# Edits to a Minibinder against a DUF22 Domain-Containing Protein

A cysteine in a strand is the most distinctive residue of this site. The starting binder met it backbone to backbone, leaving its side chain out of the pairing. The target was a DUF22 domain-containing protein from the TACK group, and the binder was a 93-residue minibinder.

Target sequence: MSINLRYMSKKGVEKSVRAPIETYEYLLSNRGRWEVLIADEEKEVRAGLCHLVKIKPIELHPEEIVLPCPTNRHVLGSVISVGRSAGRVQRVEERRKFDVAIFAAVRDGTIYAGDNIGVLNVFPQATLISRVVPPPGFRSPPPPYR

Starting binder: GSDLESFRHFLEQLQSVEKGDGKPYLALYDAEKNEFRVFELKDIEGMSAKELLKLMISSFRDFKNQFKDNEFFSSLAEAQIEELKRLYKEIQQ

A model of the two together, with the target as the first chain:
Amino acid sequence: MSINLRYMSKKGVEKSVRAPIETYEYLLSNRGRWEVLIADEEKEVRAGLCHLVKIKPIELHPEEIVLPCPTNRHVLGSVISVGRSAGRVQRVEERRKFDVAIFAAVRDGTIYAGDNIGVLNVFPQATLISRVVPPPGFRSPPPPYR
Amino acid sequence: GSDLESFRHFLEQLQSVEKGDGKPYLALYDAEKNEFRVFELKDIEGMSAKELLKLMISSFRDFKNQFKDNEFFSSLAEAQIEELKRLYKEIQQ
């Protein structure tokens, strides 16, 4: 899948590069993955305001939890959360679908369809528990004097 | 209630919440007032980013304190707090 990466050149001109995206796992605490947030509309944004931006839908498996990646952003701002534009709120125990991002704009401008506007860190809850819980028989060192 | 179950519920509140009327909401805990600030998702459009960021920073600070003995979760919260602060400062003032 290809996305638009939008940045400011050294000459102060906004540039756009179409690039393939890669999915990878990391083992900071367990196997996490990234979901790339791709704008699915053209949207005007204004610095200092929050905007709802339609995104290509993201599907989460049951028990997965998400947190926006703090180091990935768009030239005009950052996604601070994701949501569902309509229908009942789906619970973490269900397969969930998000189709809108909450975008905090730091510059005026236009988000274009296909823009990468952010990244989600996705964590499988069951994997988090199994990875951080010691195996049976493992003991933590005793606390100092108590 | 495990630490992970508490963390999961906290993250669910940051993304959206159901109030039983079938509408999507964003709920953020305001630790100073010990109450949830609740926003219908459609009303987020055009909201002051500084006000929402301030509330989110407060929510992540409370989360960091609750999970201070868990290095993974507290580090995630700290990284979010720092990025939200950078965004807050970047918004022209």

That cysteine is the target's Cys50. Binder residues Gly46 and Met47, in a loop, bonded to its backbone. Nearby, binder Glu45 reached the target's Lys43 and His51. Nonpolar residues on the binder's three helices covered target residues such as Ile65, Leu67 and Ile80, while charged residues faced the target's Arg73 and Glu63.

Every structure and every binding effect described here was computed; none was measured. Each variant was built on the incumbent, the best design so far, and its edits were carried forward only if it ranked higher.

## 1. L53H + E90N

This variant ranked far lower than the incumbent, here the starting design. Leu53, in helix 2, had made only marginal contact with the target's Ile80. Glu90, in helix 3, had formed a salt bridge with the target's Arg73 and packed against Val106. The edited binder had no reliably predicted placement, so its new contacts could not be read, nor the two edits separated.

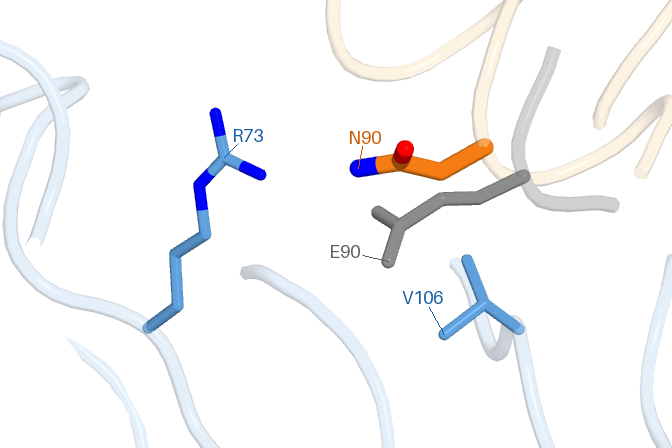
Close-up of E90N, with the old side chain in gray, the new one in orange and the target's Arg73 and Val106 in blue. Here and below, any dashes link polar atoms that lie close in one sampled model; some don't hold up in repeat predictions, and the text doesn't count them.

## 2. L14N + G46I

Predicted binding was far weaker than the incumbent's. The backbone of Leu14, in helix 1, had bonded to the target's Ser81, and the backbone of Gly46 had paired with that of Cys50. Again no dependable pose was predicted. Isoleucine is much bulkier than glycine and may have crowded the loop, but the variant did not isolate that edit.

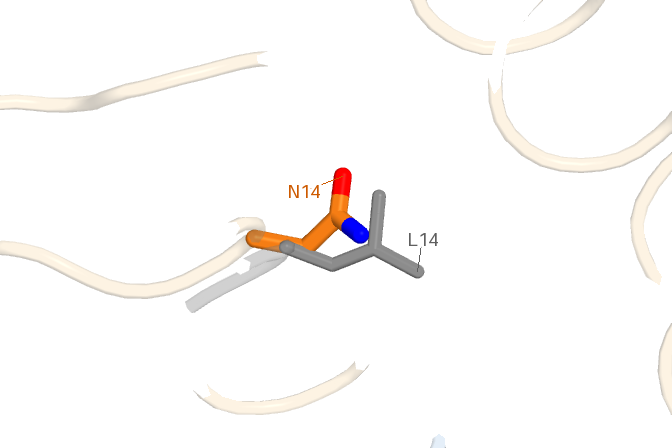
Close-up of L14N, with no target residue near enough to be drawn.

## 3. K42Q + E45P + F72W

In silico, this variant underperformed the incumbent by a wide margin. In the binder's loop, Pro45 kept contact with the target's Leu52 but lost Glu45's salt bridge to Lys43 and its hydrogen bonds to His51 and the backbone of Leu52. Gln42 made no steady contact, where Lys42 had made little. In helix 3, Trp72 still packed against the target's Phe123 but no longer against Leu28. The pose shifted, and binder Glu18 gained a bond to the backbone of Arg88. Proline's uncharged side chain could not replace the salt bridge, a likely contributor to the drop.

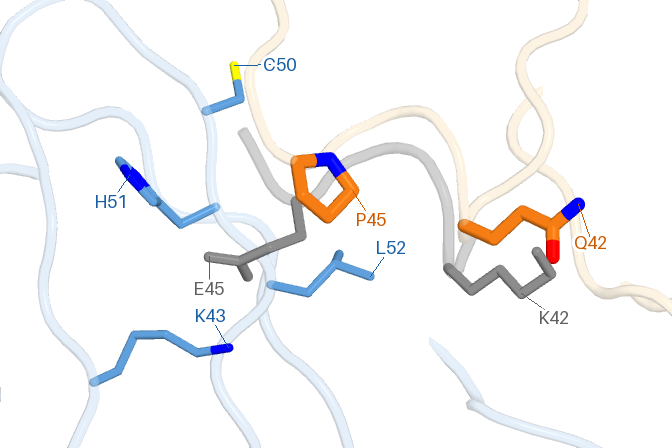
Close-up of E45P and K42Q beside the target's Lys43, Cys50, His51 and Leu52.

## 4. E45N + F60Y + E90P

The variant was predicted to bind far worse than the incumbent. Asn45 still hydrogen-bonded to the target's Lys43 and to the backbone of Leu52, but without a salt bridge or any contact with His51. Tyr60, in helix 2, kept Phe60's packing on Leu67, whereas Pro90 lost steady contact altogether. As the pose shifted, binder Leu53 gained packing on Ile80 and Met56 lost it. The missing charge at position 45 may have mattered, though three edits were made together.

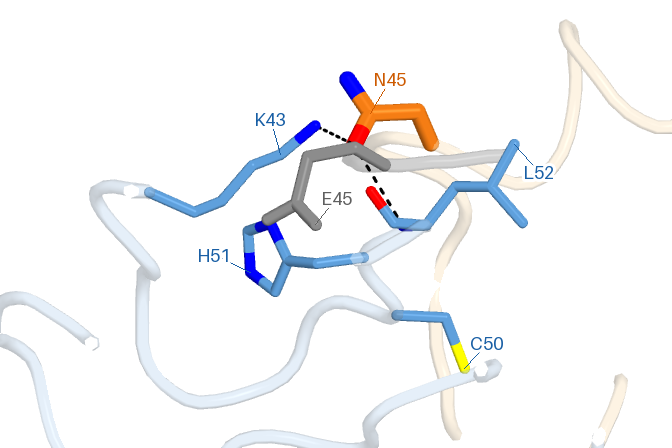
Close-up of E45N beside the target's Lys43, Cys50, His51 and Leu52.

## 5. E90Q

This single edit ranked higher than the incumbent, and Gln90 was carried forward. Yet the neutral glutamine gave up Glu90's salt bridge with the target's Arg73 and retained only slight contact with Val106. The pose also shifted. The listed contacts did not explain the predicted gain.

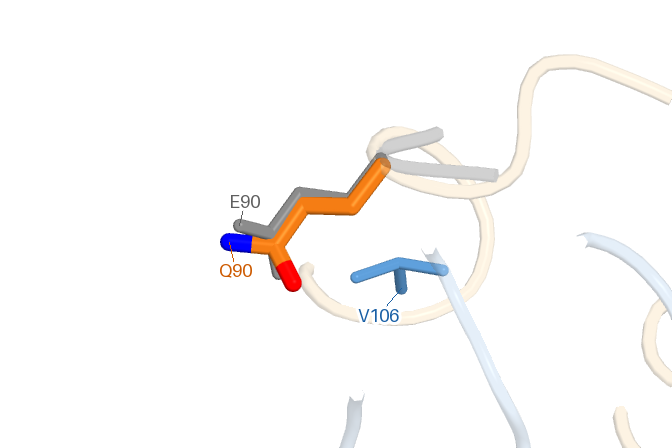
Close-up of E90Q near the target's Val106, with the old binder laid onto the new pose.

## 6. S16F + Q90E

Predicted binding was essentially level with the incumbent's, so Ser16 and Gln90 stayed. In a loop, Phe16 packed against the target's Gly83 and Ile102, where Ser16 had only grazed Val89. Glu90 regained its salt bridge with Arg73, added one with Arg107 and packed on Val106. These apparent gains brought no clear predicted advantage, and the contacts did not show why.

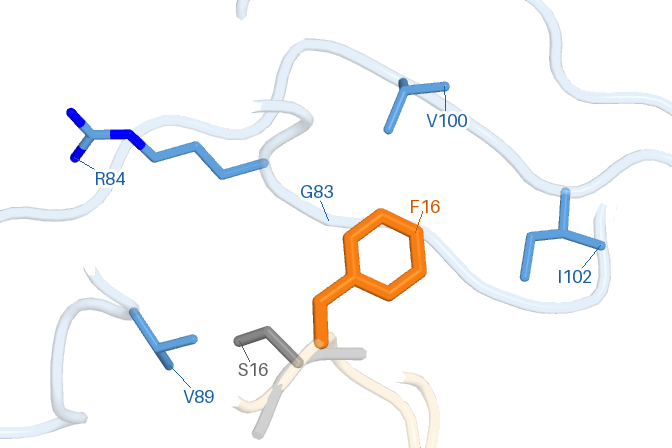
Close-up of S16F among the target's Gly83, Arg84, Val89, Val100 and Ile102.

## 7. L4K + L14Y + L76F

The incumbent outperformed this variant in silico. On helix 1, Lys4 newly packed on the target's Ile129, while Tyr14 packed on Pro68 and Ser81 but lost Leu14's backbone bond to Ser81. On helix 3, Phe76 kept Leu67 and added Pro70 and Asn121. With the shifted pose, binder Phe7 gained Leu128 and Gln90 gained Val106, but Gln80 lost Leu67. The larger aromatic side chains may have fitted less comfortably, despite their added contacts.

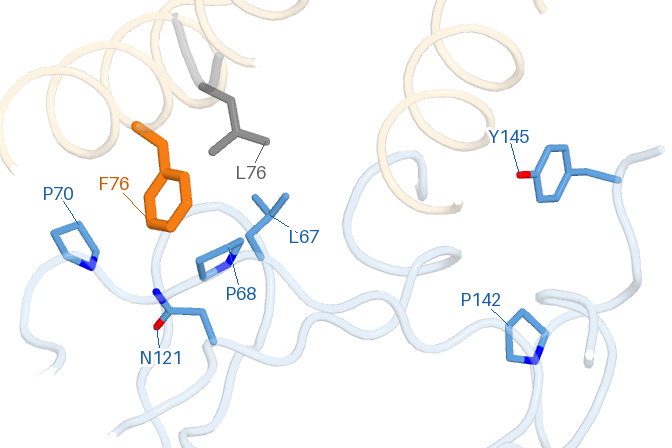
Close-up of L76F near target residues including Leu67, Pro68, Pro70 and Asn121.

## 8. E35Y + F36Y + A49S

There was no meaningful predicted change from the incumbent. Positions 35 and 36, in strand 2, had no steady target contact before or after editing. At the start of helix 2, Ser49 kept the backbone bond to the target's Gly48, and its side chain bonded to the backbones of Gly48, Leu49 and Cys50, while packing on Leu49 was lost. Elsewhere, binder Leu26 gained Ile102 and Ile91 lost Val106. Serine's new polar contacts may simply have offset the lost packing.

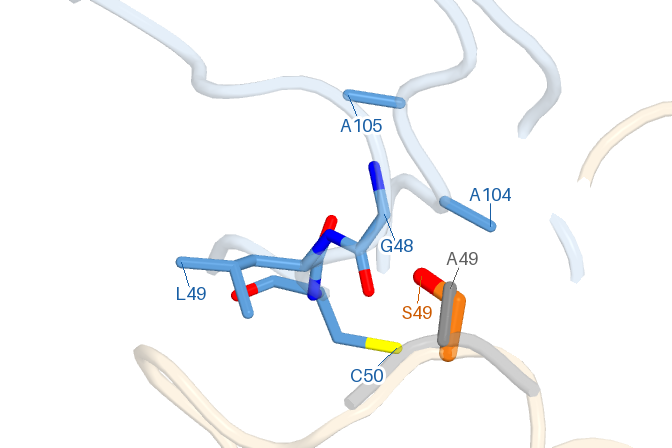
Close-up of A49S beside the target's Gly48, Leu49, Cys50, Ala104 and Ala105.

## 9. E5R + R37K + V38P

This variant ranked about level with the incumbent, which was retained. Glu5, in helix 1, had sat near the target's like-charged Glu93; Arg5 made no steady contact. Positions 37 and 38, in strand 2, touched nothing steadily in either version. After the pose shifted, binder Leu4 gained Leu128, Gln15 lost Phe98, and Glu12 came close to Glu93. One unfavorable charge pairing may thus have replaced another.

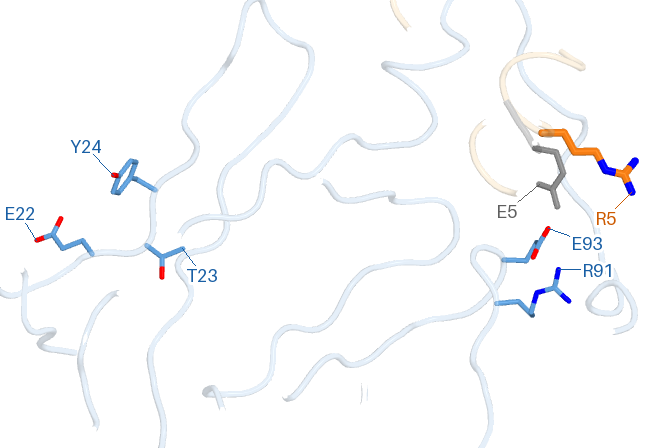
Close-up of E5R near the target's Glu22, Thr23, Tyr24, Arg91 and Glu93.

## 10. R8M + H9R + P24K

The variant outperformed the incumbent in silico, and all three edits were carried forward alongside Gln90. In helix 1, Met8 kept Arg8's packing on the target's Val92 but not its salt bridge with Glu93. Arg9 supplied that salt bridge instead and packed on Arg91, although the two arginines carry like charges. In a loop, Lys24 exchanged Pro24's packing on Ser85 and Ala86 for packing on Val89 and a bond to the backbone of Gly87. The pose shifted, with binder Glu12 reaching Arg91 and nearing Glu93, and Leu26 packing on Ile102. Keeping a positive partner for Glu93 probably helped, but no edit was isolated.

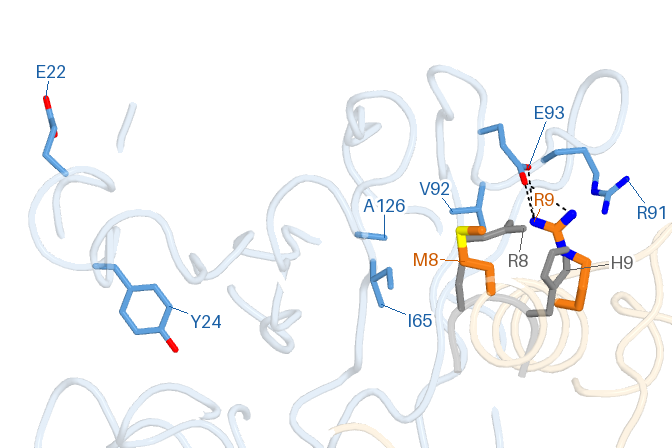
Close-up of R8M and H9R near target residues including Ile65, Arg91, Val92 and Glu93.

## 11. L4V + L41K + Q90E

Predicted binding was weaker than the incumbent's. Val4 packed on the target's Gln125 and Ile129, where Leu4 had made only slight contacts. In a loop, Lys41 lost Leu41's packing on Leu52 and bonded to the backbone of Arg84. Glu90 restored the Arg73 salt bridge and packing on Val106. The shifted pose cost binder Arg9 its packing on Arg91, Lys24 its packing on Val89 and Leu26 its packing on Ile102. A charged lysine is probably a poorer match than leucine for nonpolar Leu52.

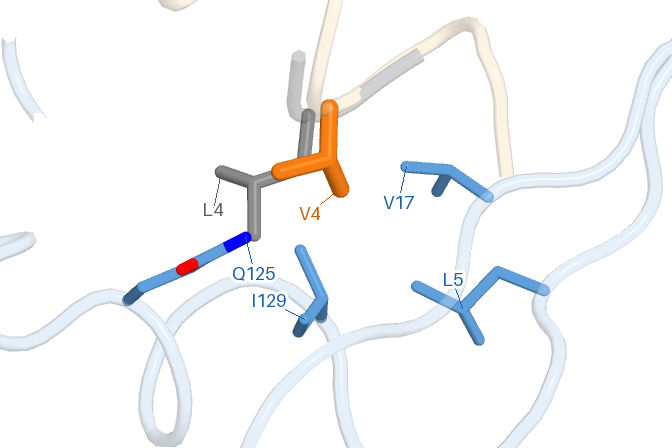
Close-up of L4V near the target's Leu5, Val17, Gln125 and Ile129, with the old binder laid onto the new pose.

## 12. E83F + Q90E

This variant was predicted to bind better than the incumbent, and both edits were carried forward. In helix 3, Phe83 kept Glu83's packing on the target's Pro70 and extended it to Ser78 and Ile80. Glu90, the starting residue at its position, again bridged to Arg73 and packed on Val106. In the shifted pose, the side chains of binder Gln15, Lys24 and Arg86 gained bonds to the backbones of Val66, Ser85 and Pro70, respectively. Phenylalanine's large nonpolar surface plausibly suited this patch, though the variant did not separate it from Q90E.

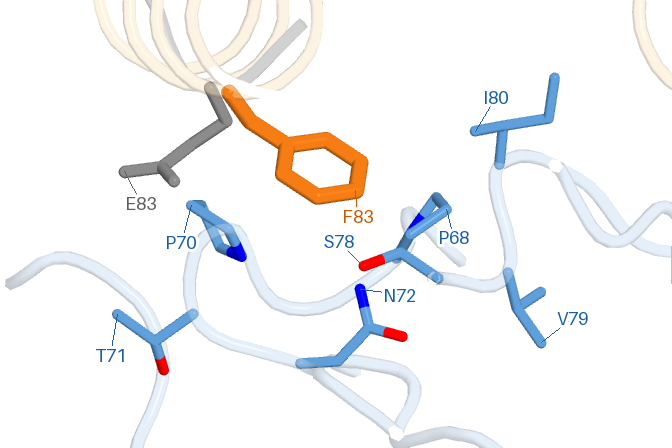
Close-up of E83F near target residues including Pro70, Ser78 and Ile80.

## 13. F60A + F73P + A79L

The variant ranked far lower than the incumbent. In helix 2, Ala60 lost Phe60's packing on the target's Leu67. In helix 3, Leu79 packed on that same residue, and Pro73 packed on Val132, both where contact had been slight. The pose shifted: binder Phe7 exchanged Ile65 for Val132, Met8 gained Glu63, and Ser16 bonded to the backbone of Arg84, while Gln15 lost its bond to Val66 and Lys24 its packing on Val89. Alanine was probably too small to replace Phe60, but the combined edits left its share unknown.

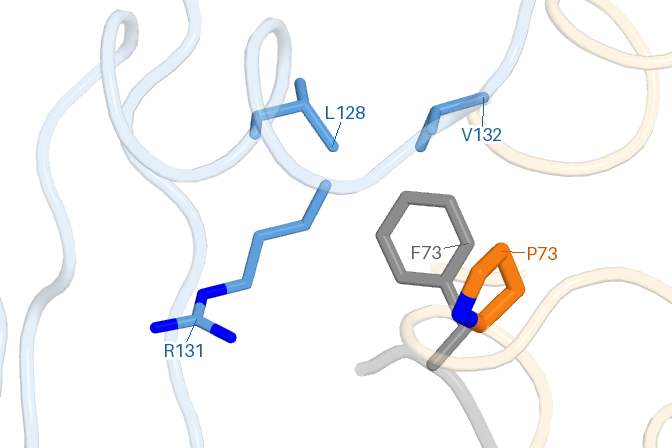
Close-up of F73P beside the target's Leu128, Arg131 and Val132.

## 14. L41K

Alone, this edit underperformed the incumbent in silico. Lys41 still packed on the target's Leu52, as Leu41 had, although the pose shifted. The listed contact was therefore unchanged; lysine's charge may have made it a less suitable neighbor for that nonpolar residue.

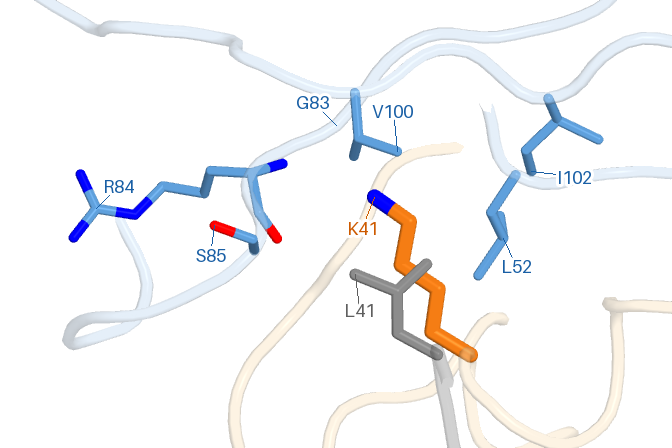
Close-up of L41K near target residues including Leu52, Arg84 and Ile102.

## 15. S16M + F83N

Predicted binding was far weaker than the incumbent's. Met16 packed on the target's Gly83, where Ser16 had only brushed Arg84 and Val89. Asn83 kept packing on Pro70 but lost Phe83's contacts with Ser78 and Ile80. The smaller, polar asparagine probably covered this patch less well, although S16M came with it.

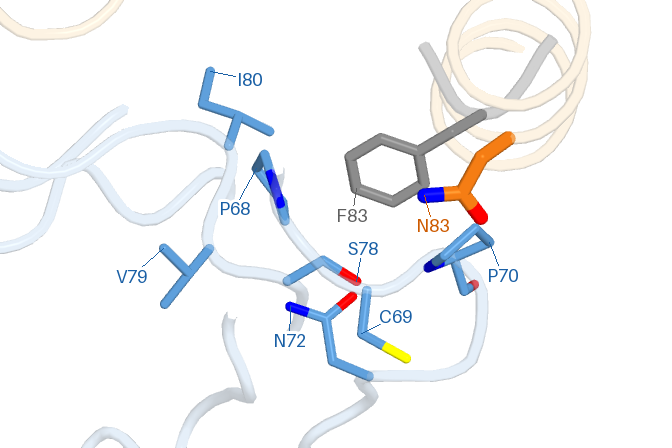
Close-up of F83N near target residues including Pro70, Ser78 and Ile80.

## 16. R9Q + L14H + K24L

The incumbent ranked higher than this variant and was kept. Neutral Gln9 made no steady contact, losing Arg9's packing on the target's Arg91 and its salt bridge with Glu93. His14 preserved the backbone bond to Ser81. Leu24 packed on Arg84, Ser85 and Ala86 but lost Lys24's bonds to the backbones of Ser85 and Gly87 and its packing on Arg88 and Val89. In the shifted pose, binder Glu12 moved away from like-charged Glu93, and Gln15 lost its bond to Val66. The lost charge and polar contacts may explain the decline, but not which edit drove it.

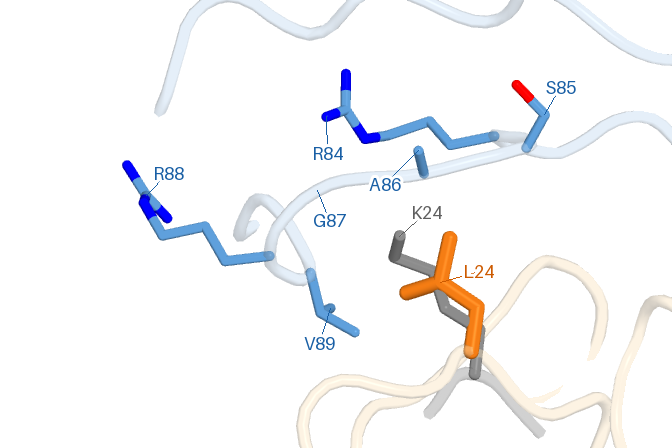
Close-up of K24L among the target's Arg84, Ser85, Ala86, Gly87, Arg88 and Val89.

## The final design

The best design overall was the variant from section 12. It differed from the starting binder by R8M + H9R + P24K + E83F, with Glu90 back in place, and ranked far higher than that binder in silico.

Final binder: GSDLESFMRFLEQLQSVEKGDGKKYLALYDAEKNEFRVFELKDIEGMSAKELLKLMISSFRDFKNQFKDNEFFSSLAEAQIEFLKRLYKEIQQ

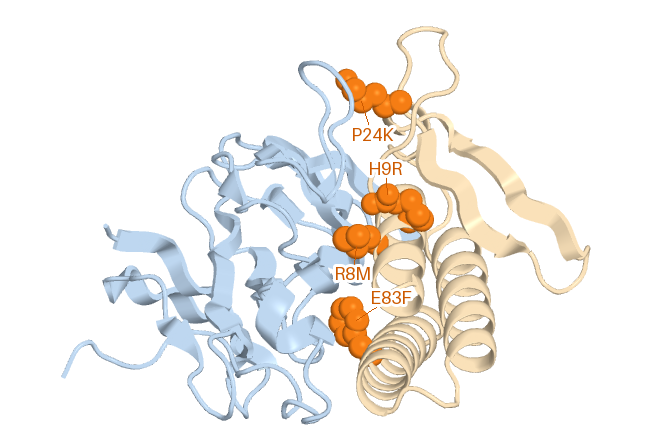
The whole final complex, with the target pale blue, the binder pale orange and the side chains that differ from the start shown as orange spheres.

## What this target wants from a binder

The predictions favored a binder that matched the target's nonpolar patches while answering its charges and exposed backbone. Position 41 gave the clearest lesson: leucine was preferred beside the target's Leu52, since lysine ranked lower even alone. At position 83, a large nonpolar side chain appeared best for Pro70, Ser78 and Ile80; phenylalanine arrived in a better-ranked variant and asparagine in a much worse one, each with another edit. Phe60 likewise looked worth keeping against Leu67.

Glu45 was the safest choice near Lys43 and His51, as both variants that replaced it ranked far lower, though in company. Beside it, the backbone pairing of Gly46 and Met47 with Cys50 deserved protection, with a bulky residue at position 46 best avoided. Arg9 suited Glu93, and Lys24 suited the backbone around Ser85 and Gly87, but these two were only ever tested together.

Position 90 called for caution. Glutamine ranked higher than glutamate in the starting design, yet glutamate returned in the final one, so a salt bridge with Arg73 was no guarantee of stronger predicted binding. Asparagine and proline there appeared only in variants that ranked far lower. More broadly, added contacts at positions 14, 16 and 76 brought no clear predicted gain, so contact alone was a poor guide to choosing an edit.